Minibinder replacements on the helical surface of SlyA

The binder covered a mostly helical surface of SlyA, a transcriptional regulator from Lachnospiraceae. That surface ran along the target's N-terminal helix, rich in charged side chains, through the loop after it and onto neighboring helices. The binder was a helical miniprotein of 84 residues. All structures and outcomes here were computed, and none was measured in an experiment.

Target sequence: MNQIGLYLKKIHILLERRRNYEYRDYNLTSTQIDILEYLYFNSDGKNTLSDIAAFFGVQHTSVIHVLKILEKKELIHRRESSLDSRCKAILLTQKGFTIMKSHLGCPASQESRLCADIPEKDLEILEKSLRQIYQNLQRNQPANTKDTETKS

Starting binder: MRRSRSDERLYDAALDVRDAFTMHGARAAEASIIYDELFDGIGDRREMREAYRTVRRRLRRMRVSPRARREIERALRALRRAIR

Predicted structure:
Amino acid sequence: MNQIGLYLKKIHILLERRRNYEYRDYNLTSTQIDILEYLYFNSDGKNTLSDIAAFFGVQHTSVIHVLKILEKKELIHRRESSLDSRCKAILLTQKGFTIMKSHLGCPASQESRLCADIPEKDLEILEKSLRQIYQNLQRNQPANTKDTETKS
Amino acid sequence: MRRSRSDERLYDAALDVRDAFTMHGARAAEASIIYDELFDGIGDRREMREAYRTVRRRLRRMRVSPRARREIERALRALRRAIR
């Protein structure tokens, strides 16, 4: 039991290091890709700084810094909000969209390497078990309280 | 296409700082943001020094055990040497 959590942490570190190494060719980091991917799949034009910060579980100032980097790289831009100037929508540029479409169109070759030498039946069991572990953690969380206290 | 050996050492040192923050003091998301700051500075020594100072400021404000601080400081010293 203690070993499962330790391996999840170790796997996370290795996967992130590998992703950062590979994305060097795009002049992007894993975090920058994660934010661009979020914007790609949430392209309705309503994503604010607060939405991104909440999704990634980080402080607003940290997101601001990464967004400035992406803006400097011309991968995102901000649209004026109609009613609240502090709630500007964050959108992919055409350049950002093109990069993400290319990235997402790439086959899952890295996943095949990750799962090498594991029988297909074992992978199915592993995926099911990981989903159950995720659900267990979701069930045992305090009430979802992004801006509220845990008084219940 | 070809990366200089100096740039390659900077990438490795920056990743080592990220890993040290993840293992010893920072949440994974915050450690990744620290890496973003360092990565953006590679290729411009002035930006790299500014990013380095920012990361040291973050460490100074963190409450970590003396052992954890030592491990993160070791990674930061290696980064400083790579910056020259």
């Amino acid at each position: 039991m203690n070993q499962i959590g330790l391996y999840l942490k170790k796997i996370h570190i290795l996967l992130e290091r590998r992703r950062n190494y590979e994305y060097r060719d795009y002049n992007l980091t894993s975090t920058q890709i994660d934010i661009l991917e979020y914007l790609y799949f949430n392209s309705d034009g309503k994503n604010t700084l607060s939405d991104i910060a909440a999704f990634f579980g980080v402080q607003h100032t940290s997101v601001i810094h990464v967004l400035k980097i992406l803006e400097k790289k011309e991968l995102i831009h901000r649209r004026e909000s109609s009613l609240d100037s502090r709630c500007k929508a964050i959108l992919l540029t055409q350049k950002g969209f093109t990069i993400m479409k290319s990235h997402l169109g790439c086959p899952a070759s890295q996943e095949s390497r990750l799962c090498a030498d594991i029988p297909e039946k074992d992978l199915e069991i592993l995926e099911k078990s990981l989903r159950q572990i995720y659900q267990n953690l979701q069930r045992n969380q305090p009430a979802n309280t992004k801006d509220t206290e845990t008084k219940s | 296409m070809r990366r200089s050996r100096s740039d390659e050492r900077l990438y490795d040192a920056a990743l080592d700082v990220r890993d040290a923050f993840t293992m010893h003091g920072a949440r994974a998301a915050e450690a990744s943001i620290i890496y973003d700051e360092l990565f953006d500075g590679i290729g411009d020594r002035r930006e790299m020094r500014e990013a380095y100072r920012t990361v040291r400021r973050r460490l100074r404000r963190m409450r970590v055990s003396p052992r954890a601080r030592r491990e993160i400081e070791r990674a930061l010293r290696a980064l400083r040497r790579a910056i020259r």

Each round was compared with the reference, meaning the best design up to that point.

Round 1 made the replacement A29F in the binder's second helix, and predicted affinity was higher. The alanine had only grazed target V58, whereas the phenylalanine lay against target T31, F56, V58 and S62. The ring probably helped by covering a partly hydrophobic patch that a methyl group could hardly reach. Binder R18 also gained a salt bridge to target E16. This design became the reference.

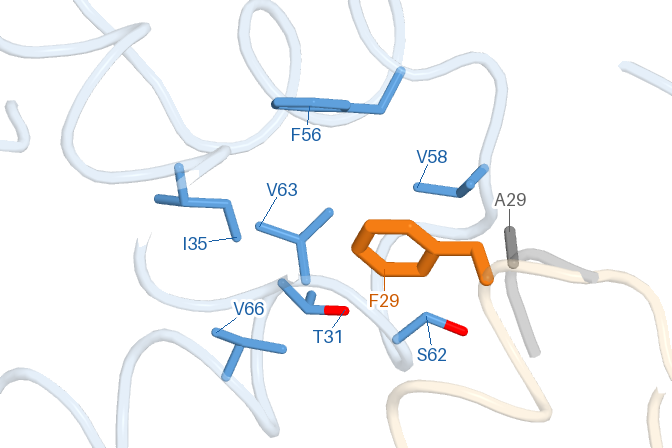
A29F near target T31, F56, V58 and S62, with the old side chain gray, the new one orange and target residues blue. In every panel, a dashed line is a polar contact in that particular model; the discussion ignores those that don't recur across predictions.

Round 2 tried Y11W/D36H, which gave a much lower predicted affinity. Binder Y11 had rested on target R24, and binder D36 had hydrogen-bonded to target T29. The variant could not be placed on the target with confidence, so there were no new contacts to interpret. Either the larger ring or the loss of the carboxylate could have been responsible, and both replacements were dropped.

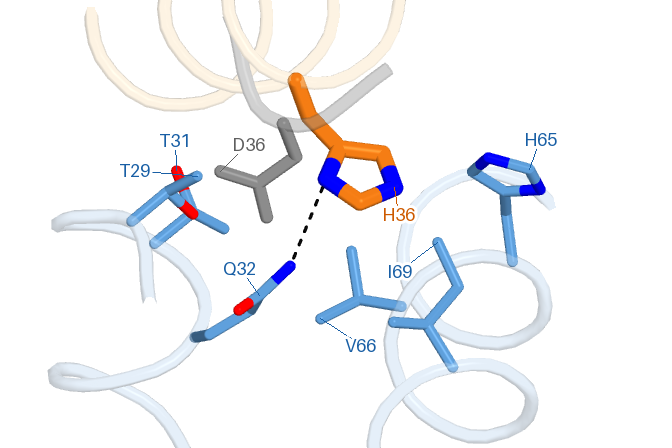
D36H with target T29, T31, Q32 and H65.

With L15Q/T22F in round 3, predicted affinity rose. In the binder's first helix, L15 had leaned on target R17 and N20; glutamine stayed against R17 and added a hydrogen bond to N20, a sensible match for polar surroundings. Binder T22 had touched only target I13, while F22 also reached K9 and H12. Binder R18 lost its salt bridge and sat near the like-charged target R17. Either replacement might have supplied the gain, and both entered the reference.

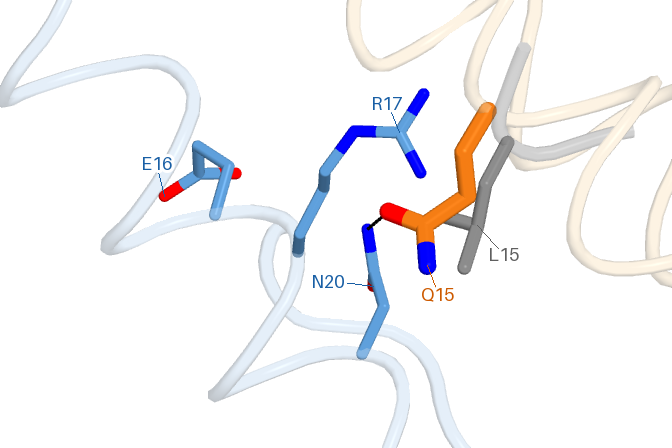
L15Q beside target E16, R17 and N20.

Round 4, F39Y/R58I, left predicted affinity about the same. Binder F39 had lain across target R24, N27, L28 and T29. Tyrosine gave up L28 but hydrogen-bonded to N27, while binder E37 lost touch with target H65. Binder position 58, in the third helix, had no lasting target contact as either residue. Gains and losses may have balanced, and the reference stood.

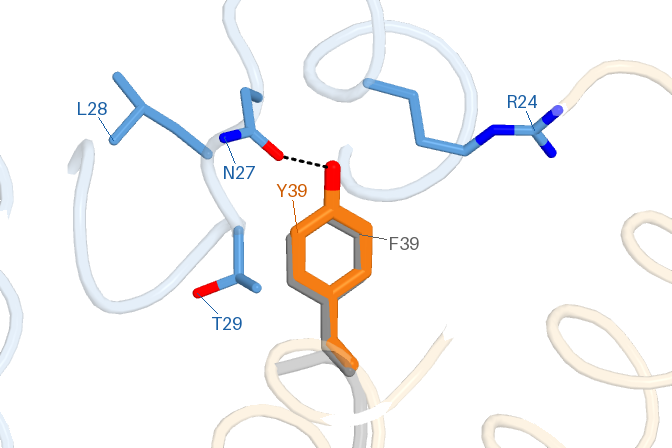
F39Y with target R24, N27, L28 and T29.

L59F in round 5 also made no real difference to predicted affinity. Neither side chain at this third-helix position engaged the target consistently. Elsewhere, a salt bridge appeared between binder D40 and target K73, and binder A28 lost contact with target H12. The replacement was not kept.

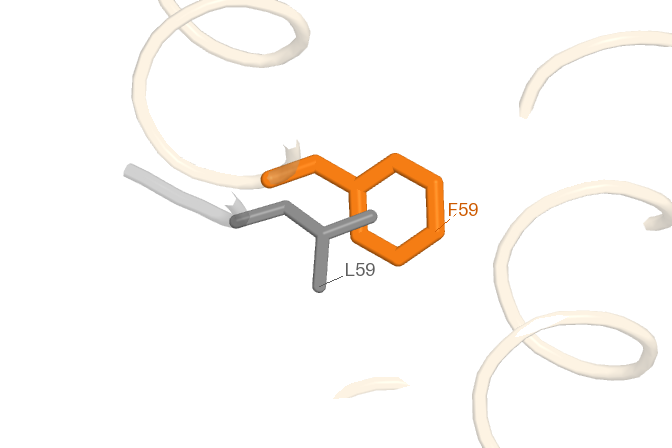
L59F, with no target residue near enough to draw.

Round 6 combined D19Q/F22M, and predicted affinity fell. Binder Q19 still touched target I13, but its neutral amide could not keep the aspartate's salt bridge to target R17. Binder M22 held on to target H12 and I13 and lost K9. Both losses were plausible causes, and the pair was discarded.

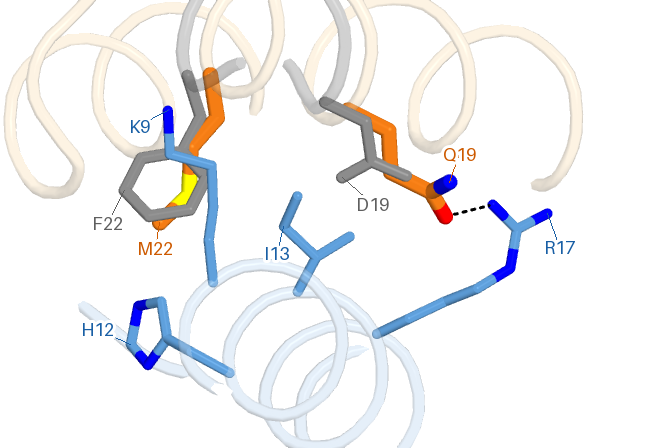
D19Q and F22M facing target K9, H12, I13 and R17.

In round 7, D12N produced essentially unchanged predicted affinity. Aspartate and asparagine at this binder position both merely brushed target R17, which suggested that this particular charge contributed little. The reference kept D12.

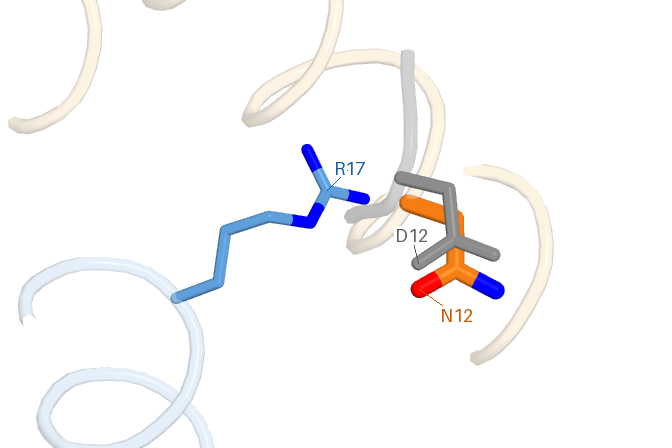
D12N near target R17.

Predicted affinity was far lower with F22I/F29M in round 8. Binder I22 kept target K9 and I13 but missed H12, and binder M29 kept target T31, F56 and V58 but missed S62. The hydrogen bond from binder S32 to target T31 also disappeared. Both new side chains were hydrophobic, so the breadth and shape of a ring may have mattered at one or both sites. The phenylalanines stayed.

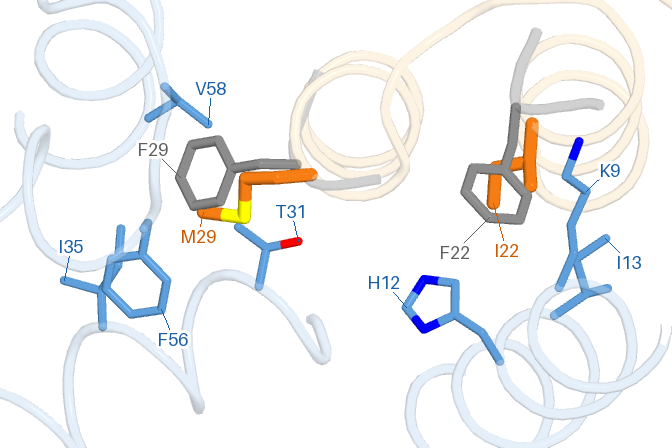
F22I and F29M with target K9, H12, I13, T31, F56 and V58.

Round 9 tested D7E, and predicted affinity held about level. The replacement lengthened an acidic side chain early in the binder's first helix, but neither version made a stable contact with the target. It was not carried forward.

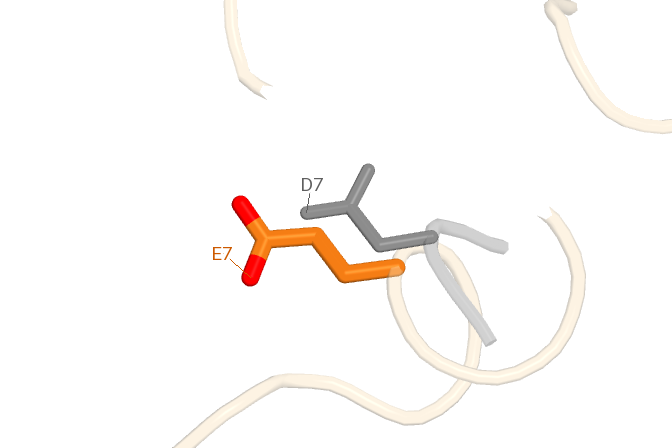
D7E, with no target residue within drawing range.

D12Y/F39W, in round 10, lowered predicted affinity sharply. Binder Y12 lost even the aspartate's faint contact with target R17. Binder W39 touched only target T29, abandoning R24, N27 and L28. The indole may have fitted poorly where phenylalanine and tyrosine both lay across the loop, although a cost from Y12 could not be excluded. Neither was kept.

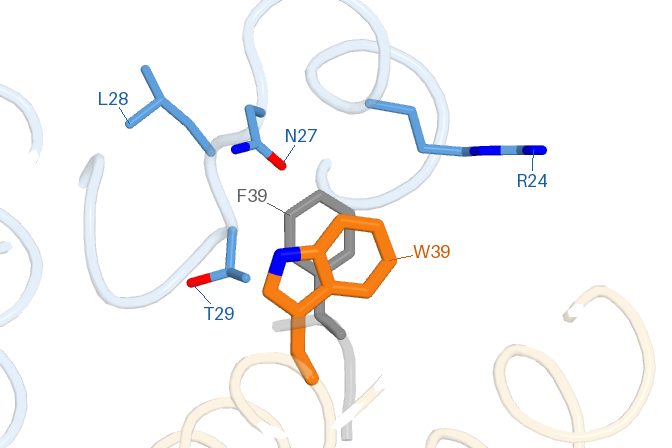
F39W beside target R24, N27, L28 and T29.

Round 11 paired D12F/D36E, and predicted affinity was again much lower. Binder F12 found target Y21, and binder E36 kept the hydrogen bond to target T29 while adding one to Q32. These apparent gains did not explain the result. Both designs with a ring at binder position 12 had fared badly, as had both that altered D36, but each carried a second replacement. The reference was unchanged.

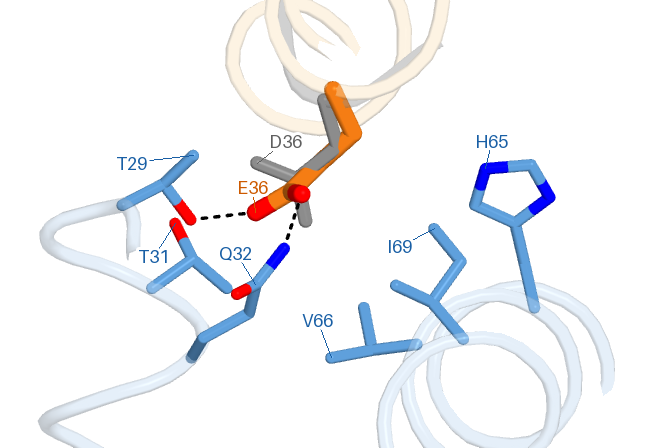
D36E with target T29, T31, Q32 and H65.

For F29S in round 12, predicted affinity was lower. Binder S29 retained only target V58, losing T31, F56 and S62, and a new hydrogen bond from binder R3 to target N27 did not make up for it. Together with round 1, this suggested that the patch favored a large hydrophobic side chain over a small one. F29 remained.

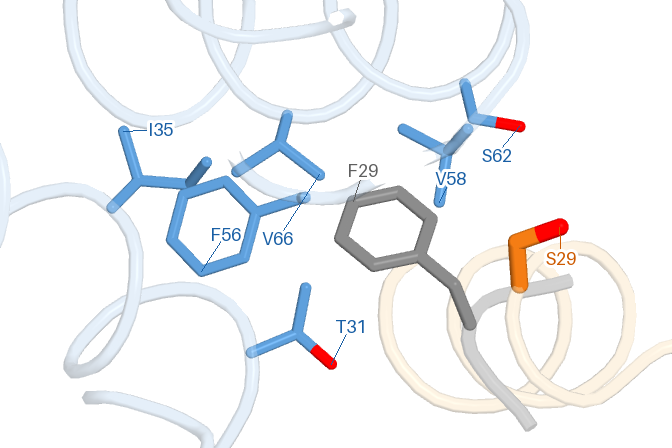
F29S near target T31, F56, V58 and S62.

Round 13 introduced E8N/R18F, with a large drop in predicted affinity. Binder E8 had formed a salt bridge to target R24, which asparagine scarcely reached. Binder F18 rested on target E16 and removed the arginine's like-charge approach to target R17. The lost bridge or a nonpolar ring beside a carboxylate may have outweighed that relief. Both replacements were set aside.

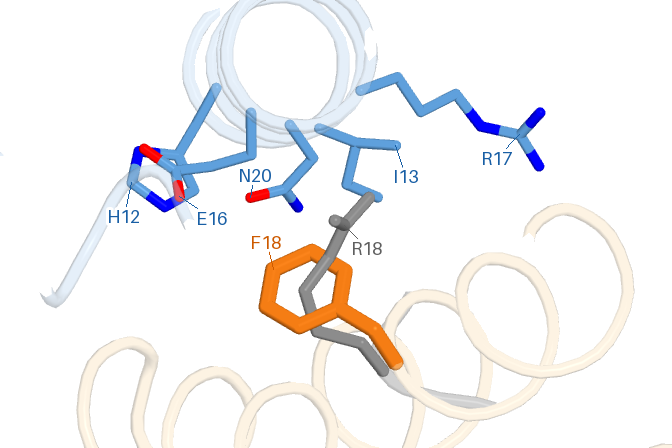
R18F among target H12, I13, E16, R17 and N20.

D16Y in round 14 reduced predicted affinity. Binder D16 had made a salt bridge to target R17, and tyrosine made only glancing contact with it. Because this replacement came alone, it was good evidence that the charge pair contributed, so D16 stayed.

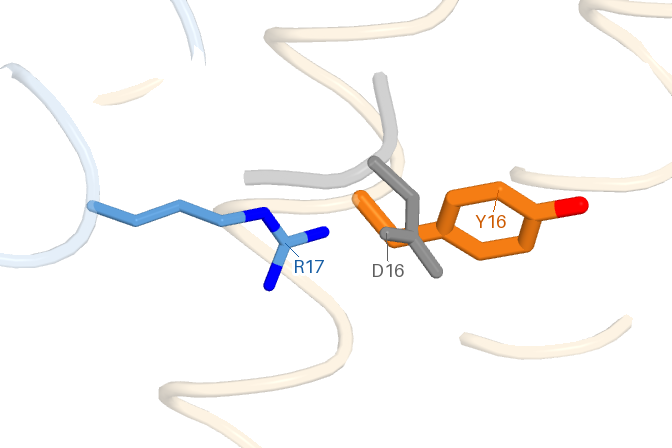
D16Y next to target R17.

Round 15 brought S32G/F39Y, and predicted affinity was higher. Binder S32 had hydrogen-bonded to target T31, which glycine hardly touched. Binder Y39 again traded target L28 for a hydrogen bond to N27. Since F39Y had given no gain alongside R58I, the glycine or this combination may have mattered, perhaps by letting the second helix settle differently. The contacts alone did not account for it. Both replacements joined the reference.

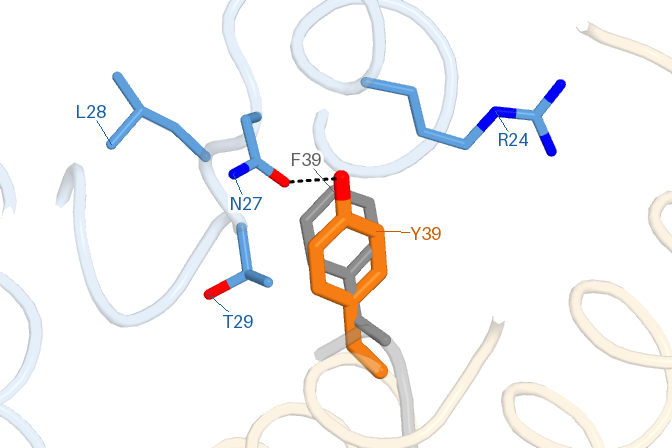
F39Y alongside target R24, N27, L28 and T29.

Q15W in round 16 made predicted affinity far lower. Binder W15 touched target E16 as well as R17 and N20, but lost the glutamine's hydrogen bond to N20. Although binder Y35 picked up a bond to that asparagine, binder Y11 and Y39 both came away from target R24. Leucine and glutamine had each been accommodated, so tryptophan's bulk probably disturbed the surrounding fit. Q15 was retained.

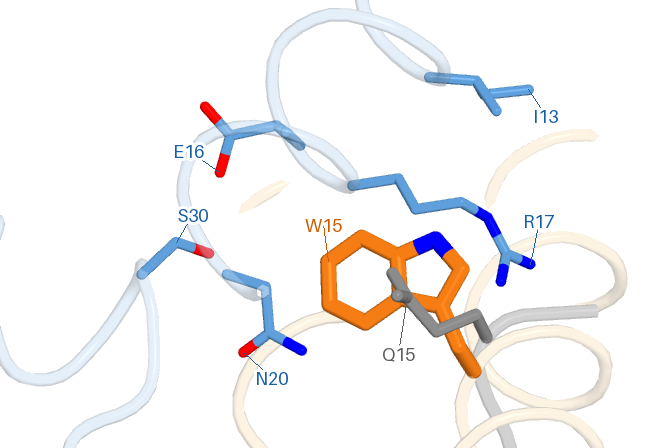
Q15W with target I13, E16, R17 and N20.

The best design overall was the round 15 reference, carrying L15Q/T22F/A29F/S32G/F39Y. Its predicted affinity was much higher than that of the starting binder, and its interface was modelled with confidence.

Final binder: MRRSRSDERLYDAAQDVRDAFFMHGARAFEAGIIYDELYDGIGDRREMREAYRTVRRRLRRMRVSPRARREIERALRALRRAIR

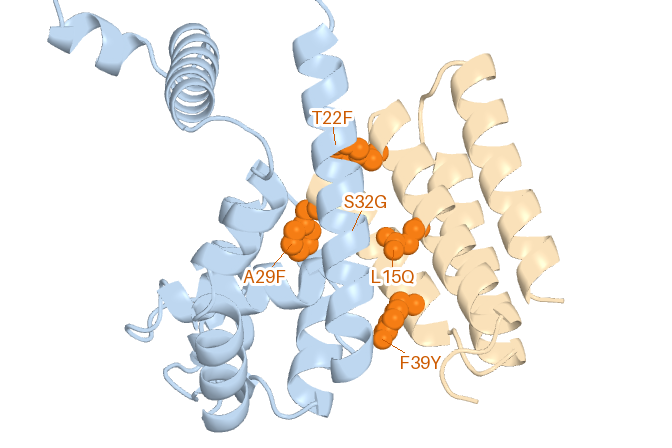
The final complex, with the target pale blue, the binder pale orange and side chains that differ from the start as orange spheres.

Along the target's N-terminal helix, the predictions favored acidic binder residues facing the arginines: D16 and D19 for target R17, and E8 for target R24, with D16 the only one tested alone. They also favored a modest side chain such as glutamine at binder position 15, bonding to target N20, and phenylalanine at 22, spanning target K9, H12 and I13. Binder Y11 lay on target R24, and binder R18 paired with target E16 in the final model.

In the binder's second helix, the clearest preference was for phenylalanine at 29, which finally sat against target T31, I35, F56 and V58. The best design also had D36 bonding to target T29 and Q32, and Y39 bonding to target N27, accompanied by G32. The predictions argued against a small residue at binder position 29, tyrosine at 16 and tryptophan at 15. On the weaker evidence of paired replacements, they also discouraged tryptophan at 11 or 39, rings at 12 or 18, and giving up E8, D19, F22 or D36. Replacements at binder positions 7, 58 and 59, which had no persistent target contact, brought no predicted benefit.